Engineer: This site poses two chemical problems: a strand whose exposed backbone needs hydrogen-bond partners, and a neighboring helix whose glycines and alanine offer little side chain to grip. The target is an HMA domain-containing protein from Gammaproteobacteria, and the binder is a nanobody.

Target sequence: MIEFNVENMTCGHCAGVVNKAIVQLQSDARVEVDLVAMKIKVFSGLTSDEIIEALEEAGYPASEVKATCFSPQNSFHN

Starting nanobody: DVQLVESGGGLVQPGGSLRLSCAASGFTFSDYMMGWFRQAPGKEREFIGAINGNSHFLFYAVSEKGRFTISRDNSKNTLYLQMNSLRPEDTAVYYCAAWDDDNDHYGPNAYWGQGTLVTVSS

Folding the sequences together gives this model.
Amino acid sequence: MIEFNVENMTCGHCAGVVNKAIVQLQSDARVEVDLVAMKIKVFSGLTSDEIIEALEEAGYPASEVKATCFSPQNSFHN
Amino acid sequence: DVQLVESGGGLVQPGGSLRLSCAASGFTFSDYMMGWFRQAPGKEREFIGAINGNSHFLFYAVSEKGRFTISRDNSKNTLYLQMNSLRPEDTAVYYCAAWDDDNDHYGPNAYWGQGTLVTVSS
Repeated sequence: MIEFNVENMTCGHCAGVVNKAIVQLQSDARVEVDLVAMKIKVFSGLTSDEIIEALEEAGYPASEVKATCFSPQNSFHN
Repeated sequence: DVQLVESGGGLVQPGGSLRLSCAASGFTFSDYMMGWFRQAPGKEREFIGAINGNSHFLFYAVSEKGRFTISRDNSKNTLYLQMNSLRPEDTAVYYCAAWDDDNDHYGPNAYWGQGTLVTVSS
């Protein structure tokens, strides 16, 4: 699962276009959309760069929300 | 004969939970987008969110911060709304709706249930 901020995604039709852009790359991908936050969660085998390129081509600039859990670097302070 | 029948509404205290169900018949359930709406007294009907036929596309249109979860079970022809951490402002009649899965938003030709009342009161 990769999470993205998606610009200009303000309505249900926008969410549908975003979903179709991703499903065209991987037909069994799952997409969860939060219209208020303008965020999506994509469950697929696609890379972040592949998803961002597809969304930008569809007219929806996007950026990855980095998940930060269980990182070895987070175990060190000082 | 398309039928959508909501159930699971009732009186609940603030902070409580309810799971609403929408039993569907008269159409091929897996071919339809399903969604939840609510209408509080004196307010316009508000769209909560929707889920497509195979559950791969799910979206929310309200700022409930993950308090509400939409799911469906195509083997039971049933749509669900799980509501947690309920507040008095969640008091409303809750409706389910169905529309063609080729549409990513509902339209005037959507099928509607009759609603189930949820009252959140201390």

Analyst: The structures and changes in binding described here are all predictions, not measurements. Numbering runs sequentially along each chain, without an antibody scheme. The binder's His56 and Leu58 in CDR2, with framework Tyr60, form backbone hydrogen bonds to target Val31, Val33 and Leu35.

Engineer: Binder Leu58 also rests against target Glu32. Would L58D hurt the binder's grip?

Analyst: Yes, it is predicted to weaken binding greatly, and no reliable bound structure emerges. Aspartate probably suffers from placing a negative charge beside Glu32, and it is also a poor strand former.

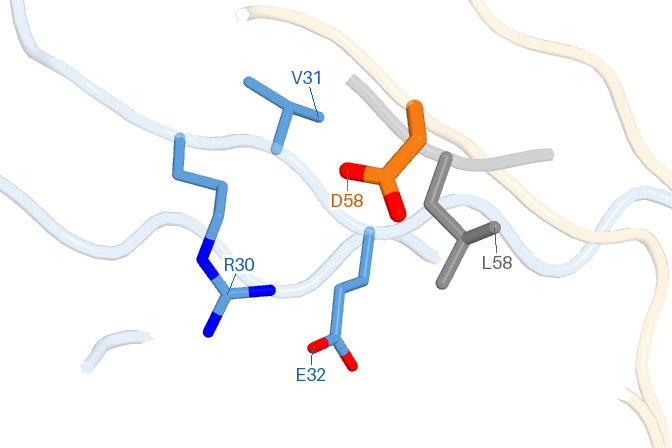
L58D beside target Arg30, Val31 and Glu32, with the old side chain gray, the new one orange and target residues blue. Here and below, any dashes link polar atoms that lie close in one sampled model; the text follows the consensus of the predictions, so the two can differ.

Engineer: Binder His56 lies against target Asp28 and Arg30, Phe57 covers Ala15, Gly16 and Asn19, and Asp102 in CDR3 grazes Lys20. Say whether H56R, F57W and D102Y together raise binding.

Analyst: They don't; predicted binding falls sharply, and the pose is uncertain. Arginine might repel target Arg30, or tryptophan might crowd the helix, but the effects cannot be separated.

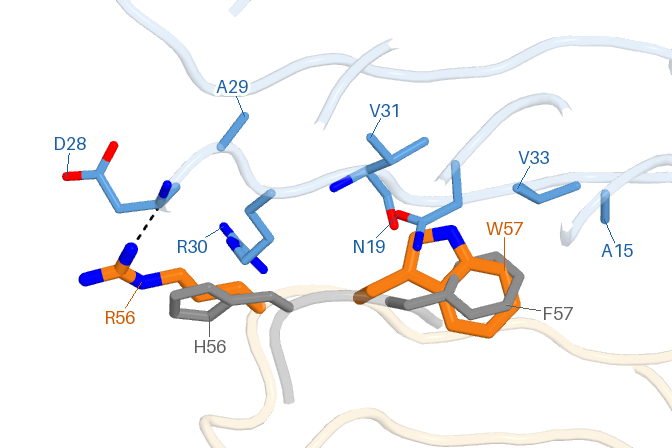
F57W and H56R near target Ala15, Asn19, Asp28 and Arg30.

Engineer: Back to binder Leu58, next to target Glu32. Briefly: L58R and binding?

Analyst: Improves it in the prediction, making this the best design so far. Arg58 keeps both backbone bonds, while binder Tyr60 takes over the packing on Glu32 and binder Ser63 loses contact with target Val36. A polar side chain without negative charge may suit this acidic neighbor better than leucine does.

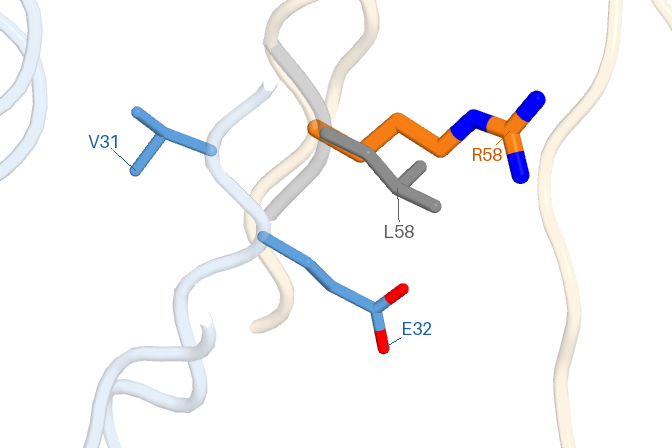
L58R beside target Val31 and Glu32.

Engineer: With Arg58 carried forward, binder His56 leans on target Arg30 and bonds to the Val31 backbone. Classify binding after H56M as increased, decreased or unchanged.

Analyst: Decreased, by a large predicted margin, with no dependable pose. A flexible, greasy chain may fit this polar spot poorly compared with a compact ring.

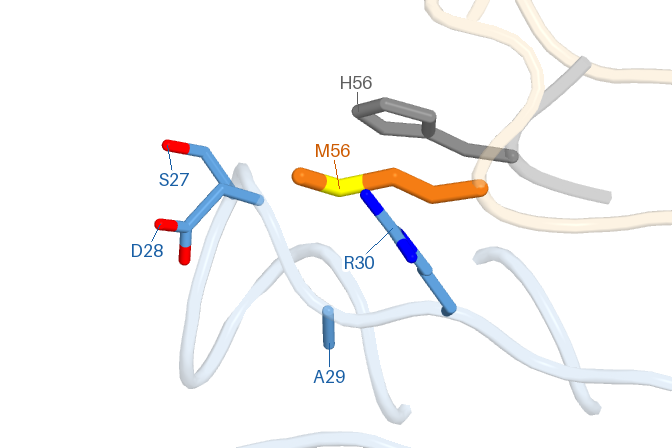
H56M near target Ser27, Asp28, Ala29 and Arg30.

Engineer: H56D, F57N and Y106A replace that histidine, the phenylalanine on the target helix, and a tyrosine with no steady contact. Would this mutant be preferred over the best design so far?

Analyst: No, the reference is expected to bind far better. The mutant cannot be placed with confidence. Losing two interface rings is a plausible cause, though no edit is isolated.

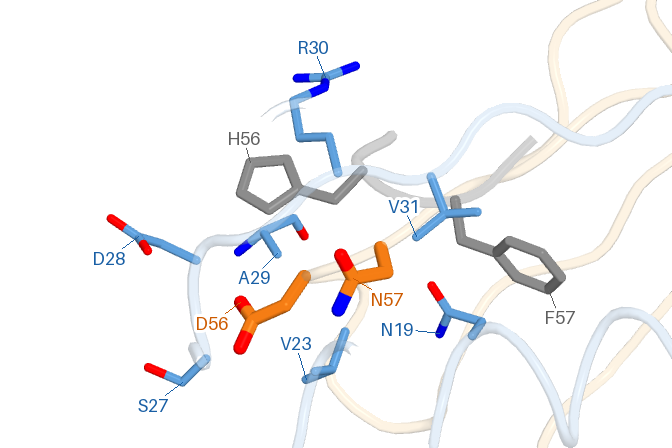
F57N and H56D near target Asn19, Asp28, Arg30 and Val31.

Engineer: Binder Ser55 makes no lasting contact with the target. Is S55G worse at binding?

Analyst: No, it is predicted to be better, and becomes the best design so far. Gly55 makes no lasting contact either, although binder Ser63 regains target Val36. The contacts explain little; glycine may ease the turn leading into the paired strand.

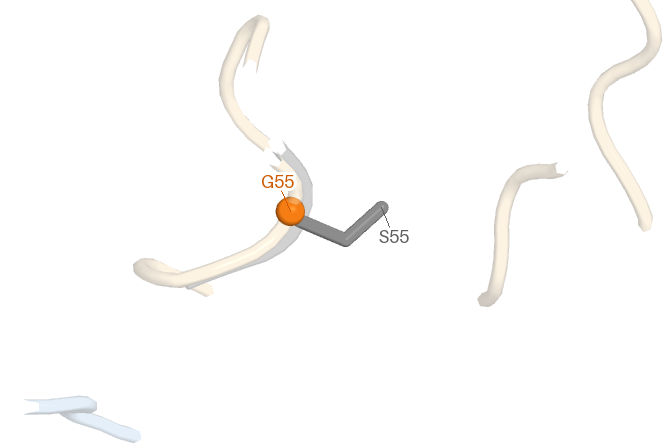
S55G, with no target residue close enough to draw.

Engineer: Binder Asp104 brushes target Gly12, His13 and Gly16, while binder Asn54 and Asn109 have no steady partners there. Would N54G, D104G and N109D hurt the grip?

Analyst: Yes, computed binding is much weaker, with no trustworthy pose. So little direct contact is at stake that the cause is unclear, though altered loop shapes could contribute.

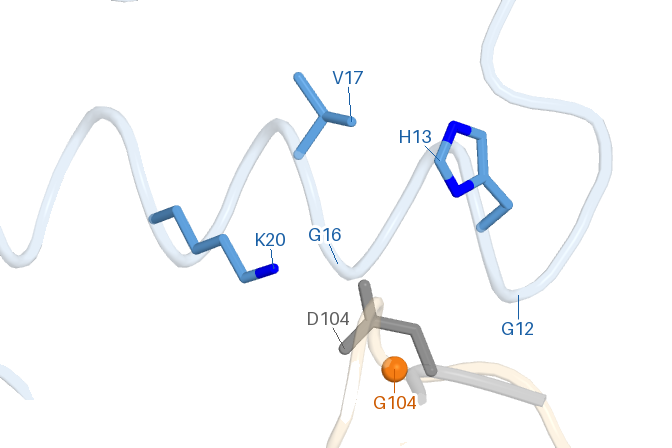
D104G, laid onto the earlier design's pose, near target Gly12, His13 and Gly16.

Engineer: Binder Phe57 now reaches target Val31 as well as the helix, Arg58 pairs with the strand, and Asp104 skims the helix. Say whether F57Y, R58N and D104M raise binding.

Analyst: They don't; they lower predicted binding greatly and leave the pose unresolved. Tyrosine's hydroxyl may be hard to bury, and asparagine may destabilize the strand, but any of the edits could be responsible.

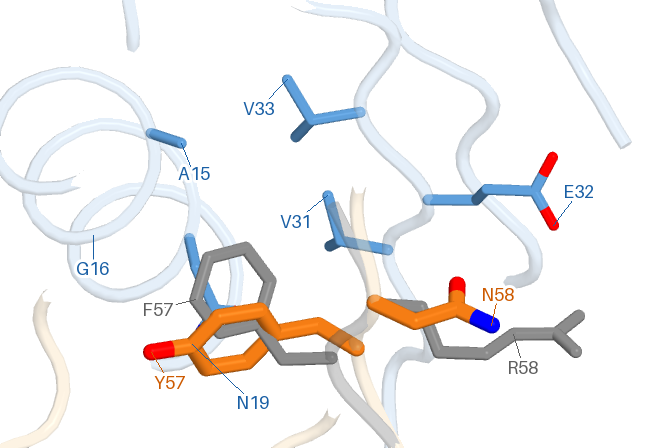
F57Y and R58N, laid onto the earlier design's pose, near target Ala15, Asn19, Val31 and Glu32.

Engineer: R58L, D101E and D104R change the same Arg58 and Asp104, plus binder Asp101, which lacks a steady contact. Briefly: this mutant and binding?

Analyst: Impairs it severely, as modelled. Leu58 packs against target Glu32 in place of binder Tyr60, and binder His56 regains target Asp28. Arg104 sits close to target Lys20, so repulsion may add to the cost of restoring the less favored leucine. Glu101 still has no steady contact.

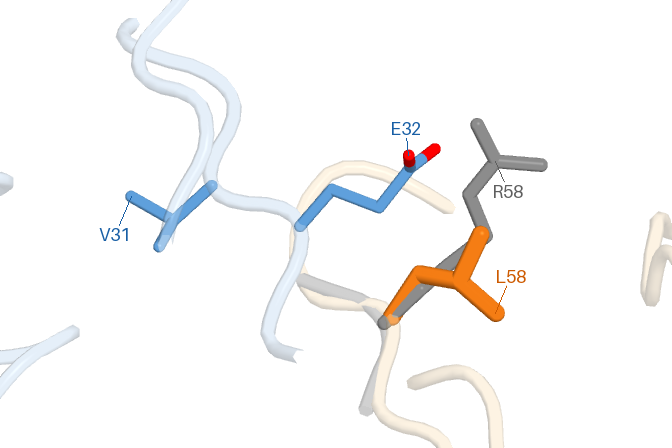
R58L beside target Val31 and Glu32.

Engineer: Binder Asp104 only just reaches the helix, and His105 and Tyr106 have no stable target contact. Classify the effect of D104Y, H105E and Y106P on binding.

Analyst: Increased, by a large predicted margin, so all three join the best design so far. Tyr104 lies against target Gly12, His13 and Gly16, while Glu105 and Pro106 make no stable contact. Glycines leave a flat helix surface that probably suits an aromatic ring, though the other edits may help by shaping the loop.

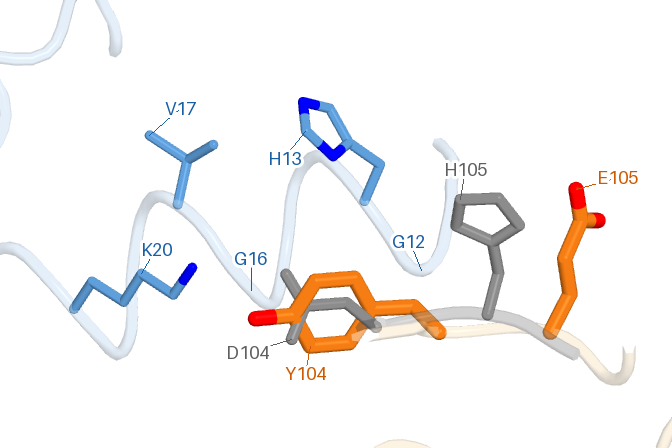
D104Y and H105E near target Gly12, His13, Gly16 and Lys20.

Engineer: In that design, binder Phe59 touches target Gly12, Ala15 and Val33. Would F59H be preferred for engaging the target?

Analyst: No, phenylalanine is predicted to bind far better. His59 keeps Ala15 and Val33 but loses Gly12. A smaller, more polar ring seems a poor match for this nonpolar patch.

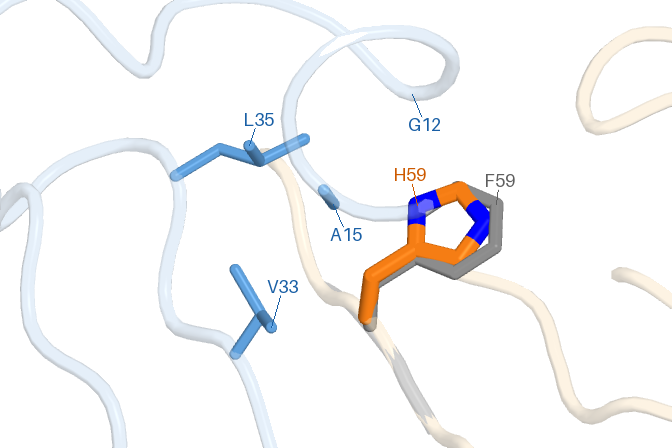
F59H among target Gly12, Ala15, Val33 and Leu35.

Engineer: F57H, F59Y and Y104M change all three binder rings resting on the target helix. Is this mutant worse than the best design so far?

Analyst: Yes, far worse in the prediction, and without a credible pose. Added polarity at 57 and 59 and the missing ring at 104 could each contribute.

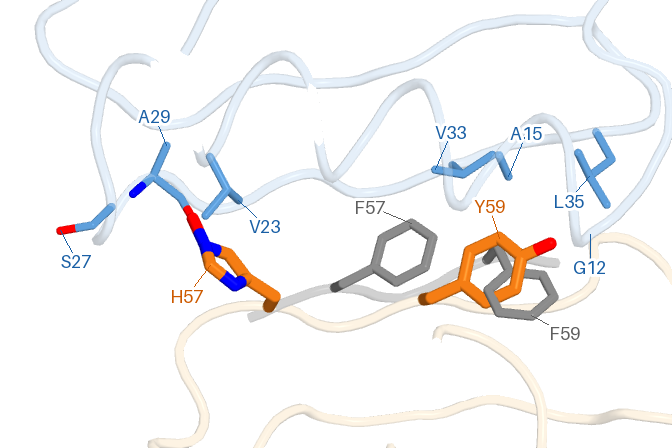
F57H and F59Y near target Gly12, Ala15, Val23 and Val33.

Engineer: Binder Arg58 bonds to the backbone of target Val31 and Val33, and now forms a salt bridge with Glu32. Would R58T hurt the grip?

Analyst: No, predicted binding holds about steady, and Arg58 stays. Thr58 keeps the backbone bonds without the salt bridge, and binder Phe57 loses target Val31. The bridge therefore looks dispensable, perhaps because threonine is polar and favors strands.

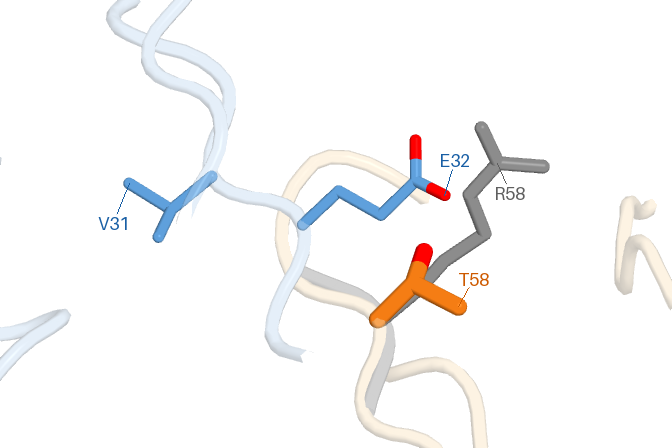
R58T beside target Val31 and Glu32.

Engineer: Binder His56 sits against target Arg30, with Phe57 and Tyr104 on the helix. Say whether H56F, F57L and Y104E raise binding.

Analyst: They don't; computed binding drops steeply, and the placement is unreliable. Removing two rings from the helix probably costs packing, but the share of each edit is unknown.

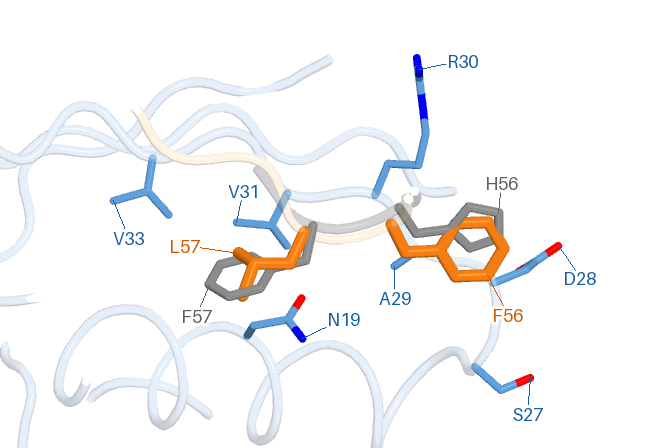
H56F and F57L near target Asn19, Asp28, Arg30 and Val31.

Engineer: Binder Phe57 spans target Ala15, Gly16, Asn19 and Val31. Briefly: F57K alone and binding?

Analyst: Impairs it greatly, by prediction, with no convincing pose. Lysine would probably put a charge into the largely nonpolar seam between helix and strand while filling it less well.

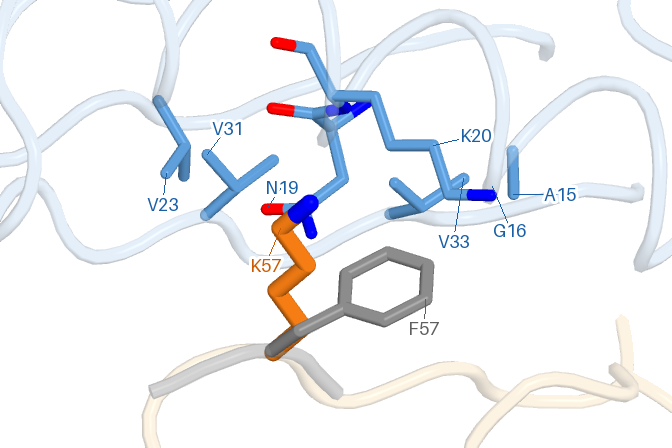
F57K, laid onto the earlier design's pose, among target Ala15, Gly16, Asn19 and Val31.

Engineer: H56I, F57M and F59V replace the histidine on target Arg30 and both phenylalanines in that seam. Classify their effect on binding.

Analyst: Decreased, heavily, in the prediction, and no pose is well supported. All three replacements are hydrophobic, which suggests that greasiness alone is insufficient across this stretch and that shape matters.

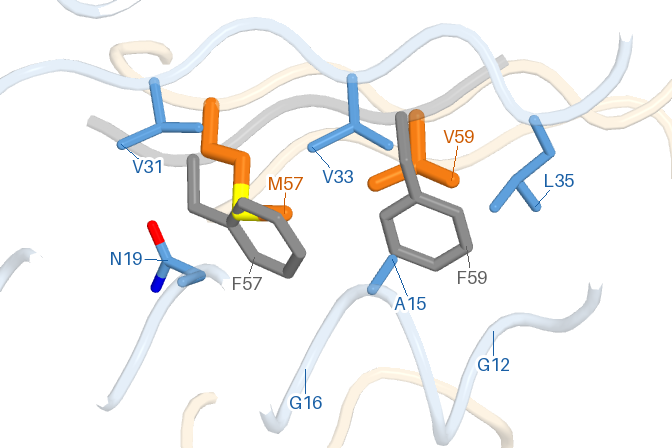
F57M and F59V near target Gly12, Ala15, Asn19 and Val33.

Engineer: F57Q changes only binder Phe57, between the target helix and Val31. Would it be preferred over the best design so far?

Analyst: No, the reference has much stronger predicted binding. Gln57 touches target Asn19 and Val23 and hydrogen-bonds to the Ala29 backbone. Binder Phe59 trades target Gly12 for Asn19, Tyr104 loses target His13, and Ser63 loses target Val36. The new bond apparently cannot repay the lost ring and the shifted packing.

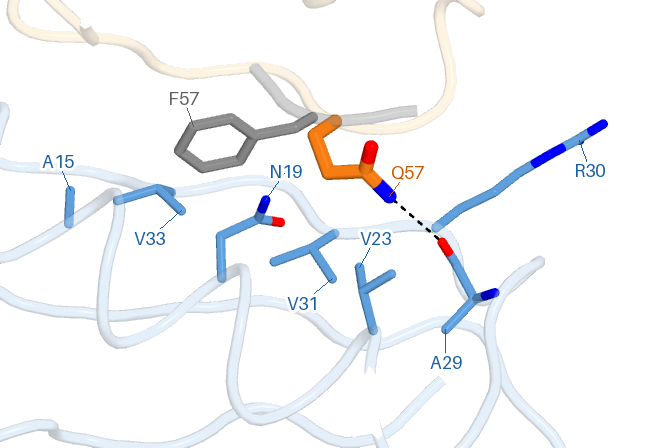
F57Q near target Asn19, Val23, Ala29 and Val31.

Engineer: Binder Tyr104 covers target Gly12, His13 and Gly16. Is Y104A worse at binding?

Analyst: Yes, it is expected to be far worse. Ala104 reaches only Gly12. Binder Glu105 now touches Gly12 and bonds to its backbone, and Phe59 gains target Leu35, without making up the loss. This isolates the tyrosine as important, probably for its broad cover of the helix.

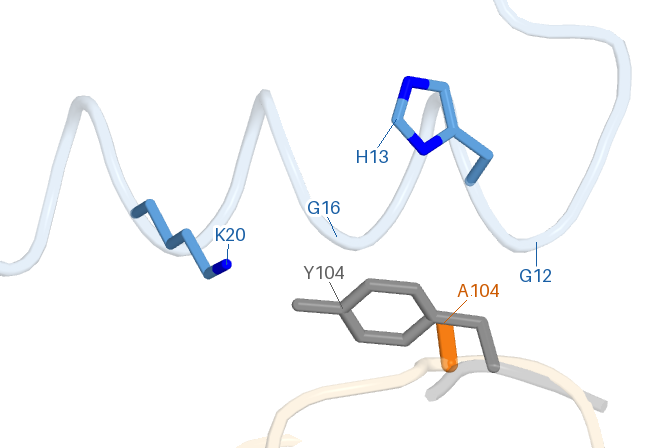
Y104A near target Gly12, His13, Gly16 and Lys20.

Engineer: Binder His56 meets target Arg30 and pairs with the Val31 backbone. Would H56G hurt the grip?

Analyst: Yes, predicted binding weakens, though the drop is milder than the earlier one with methionine. Gly56 keeps the backbone bond but loses Arg30, and binder Phe57 slips off Val31. Having no side chain may cost less here than having an ill-fitting one.

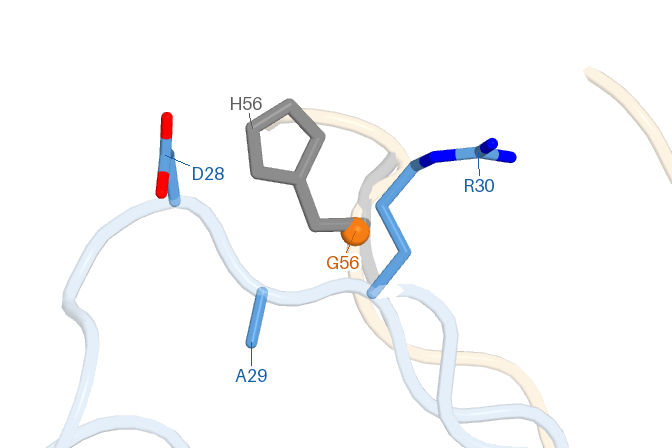
H56G beside target Asp28, Ala29 and Arg30.

Engineer: Which design ranks best overall?

Analyst: The one carrying S55G, L58R, D104Y, H105E and Y106P. It is predicted to bind far better than the start, with a confidently modelled interface.

Final sequence: DVQLVESGGGLVQPGGSLRLSCAASGFTFSDYMMGWFRQAPGKEREFIGAINGNGHFRFYAVSEKGRFTISRDNSKNTLYLQMNSLRPEDTAVYYCAAWDDDNYEPGPNAYWGQGTLVTVSS

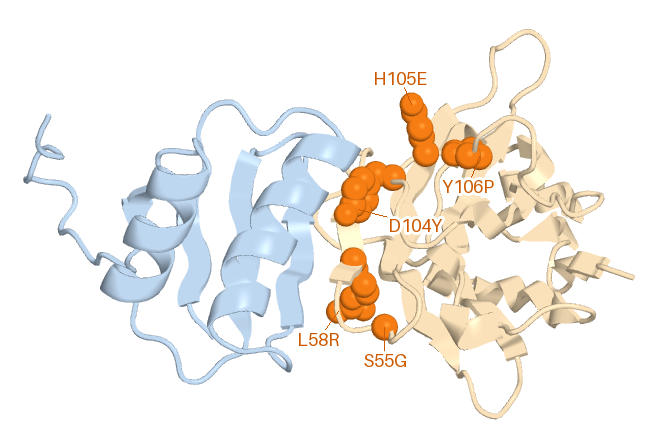
The final complex, with the target pale blue, the binder pale orange and side chains that differ from the start as orange spheres.

Engineer: What does this target want from a binder?

Analyst: The predictions favor backbone pairing from binder positions 56, 58 and 60 to target Val31, Val33 and Leu35, combined with aromatic cover of the helix. Binder Phe57 and Phe59 fill the seam between helix and strand, and Tyr104 lies over target Gly12, His13 and Gly16. They also favor glycine at binder position 55, histidine at 56, and arginine or threonine at 58. Glu105 and Pro106 accompany the tyrosine, but their separate value is unknown.

The predictions argue against aspartate beside target Glu32, methionine or glycine at 56, polar or charged replacements for either phenylalanine, and trimming away the ring at 104. A positive charge near target Lys20 is also suspect, though that evidence comes only from a combined mutant.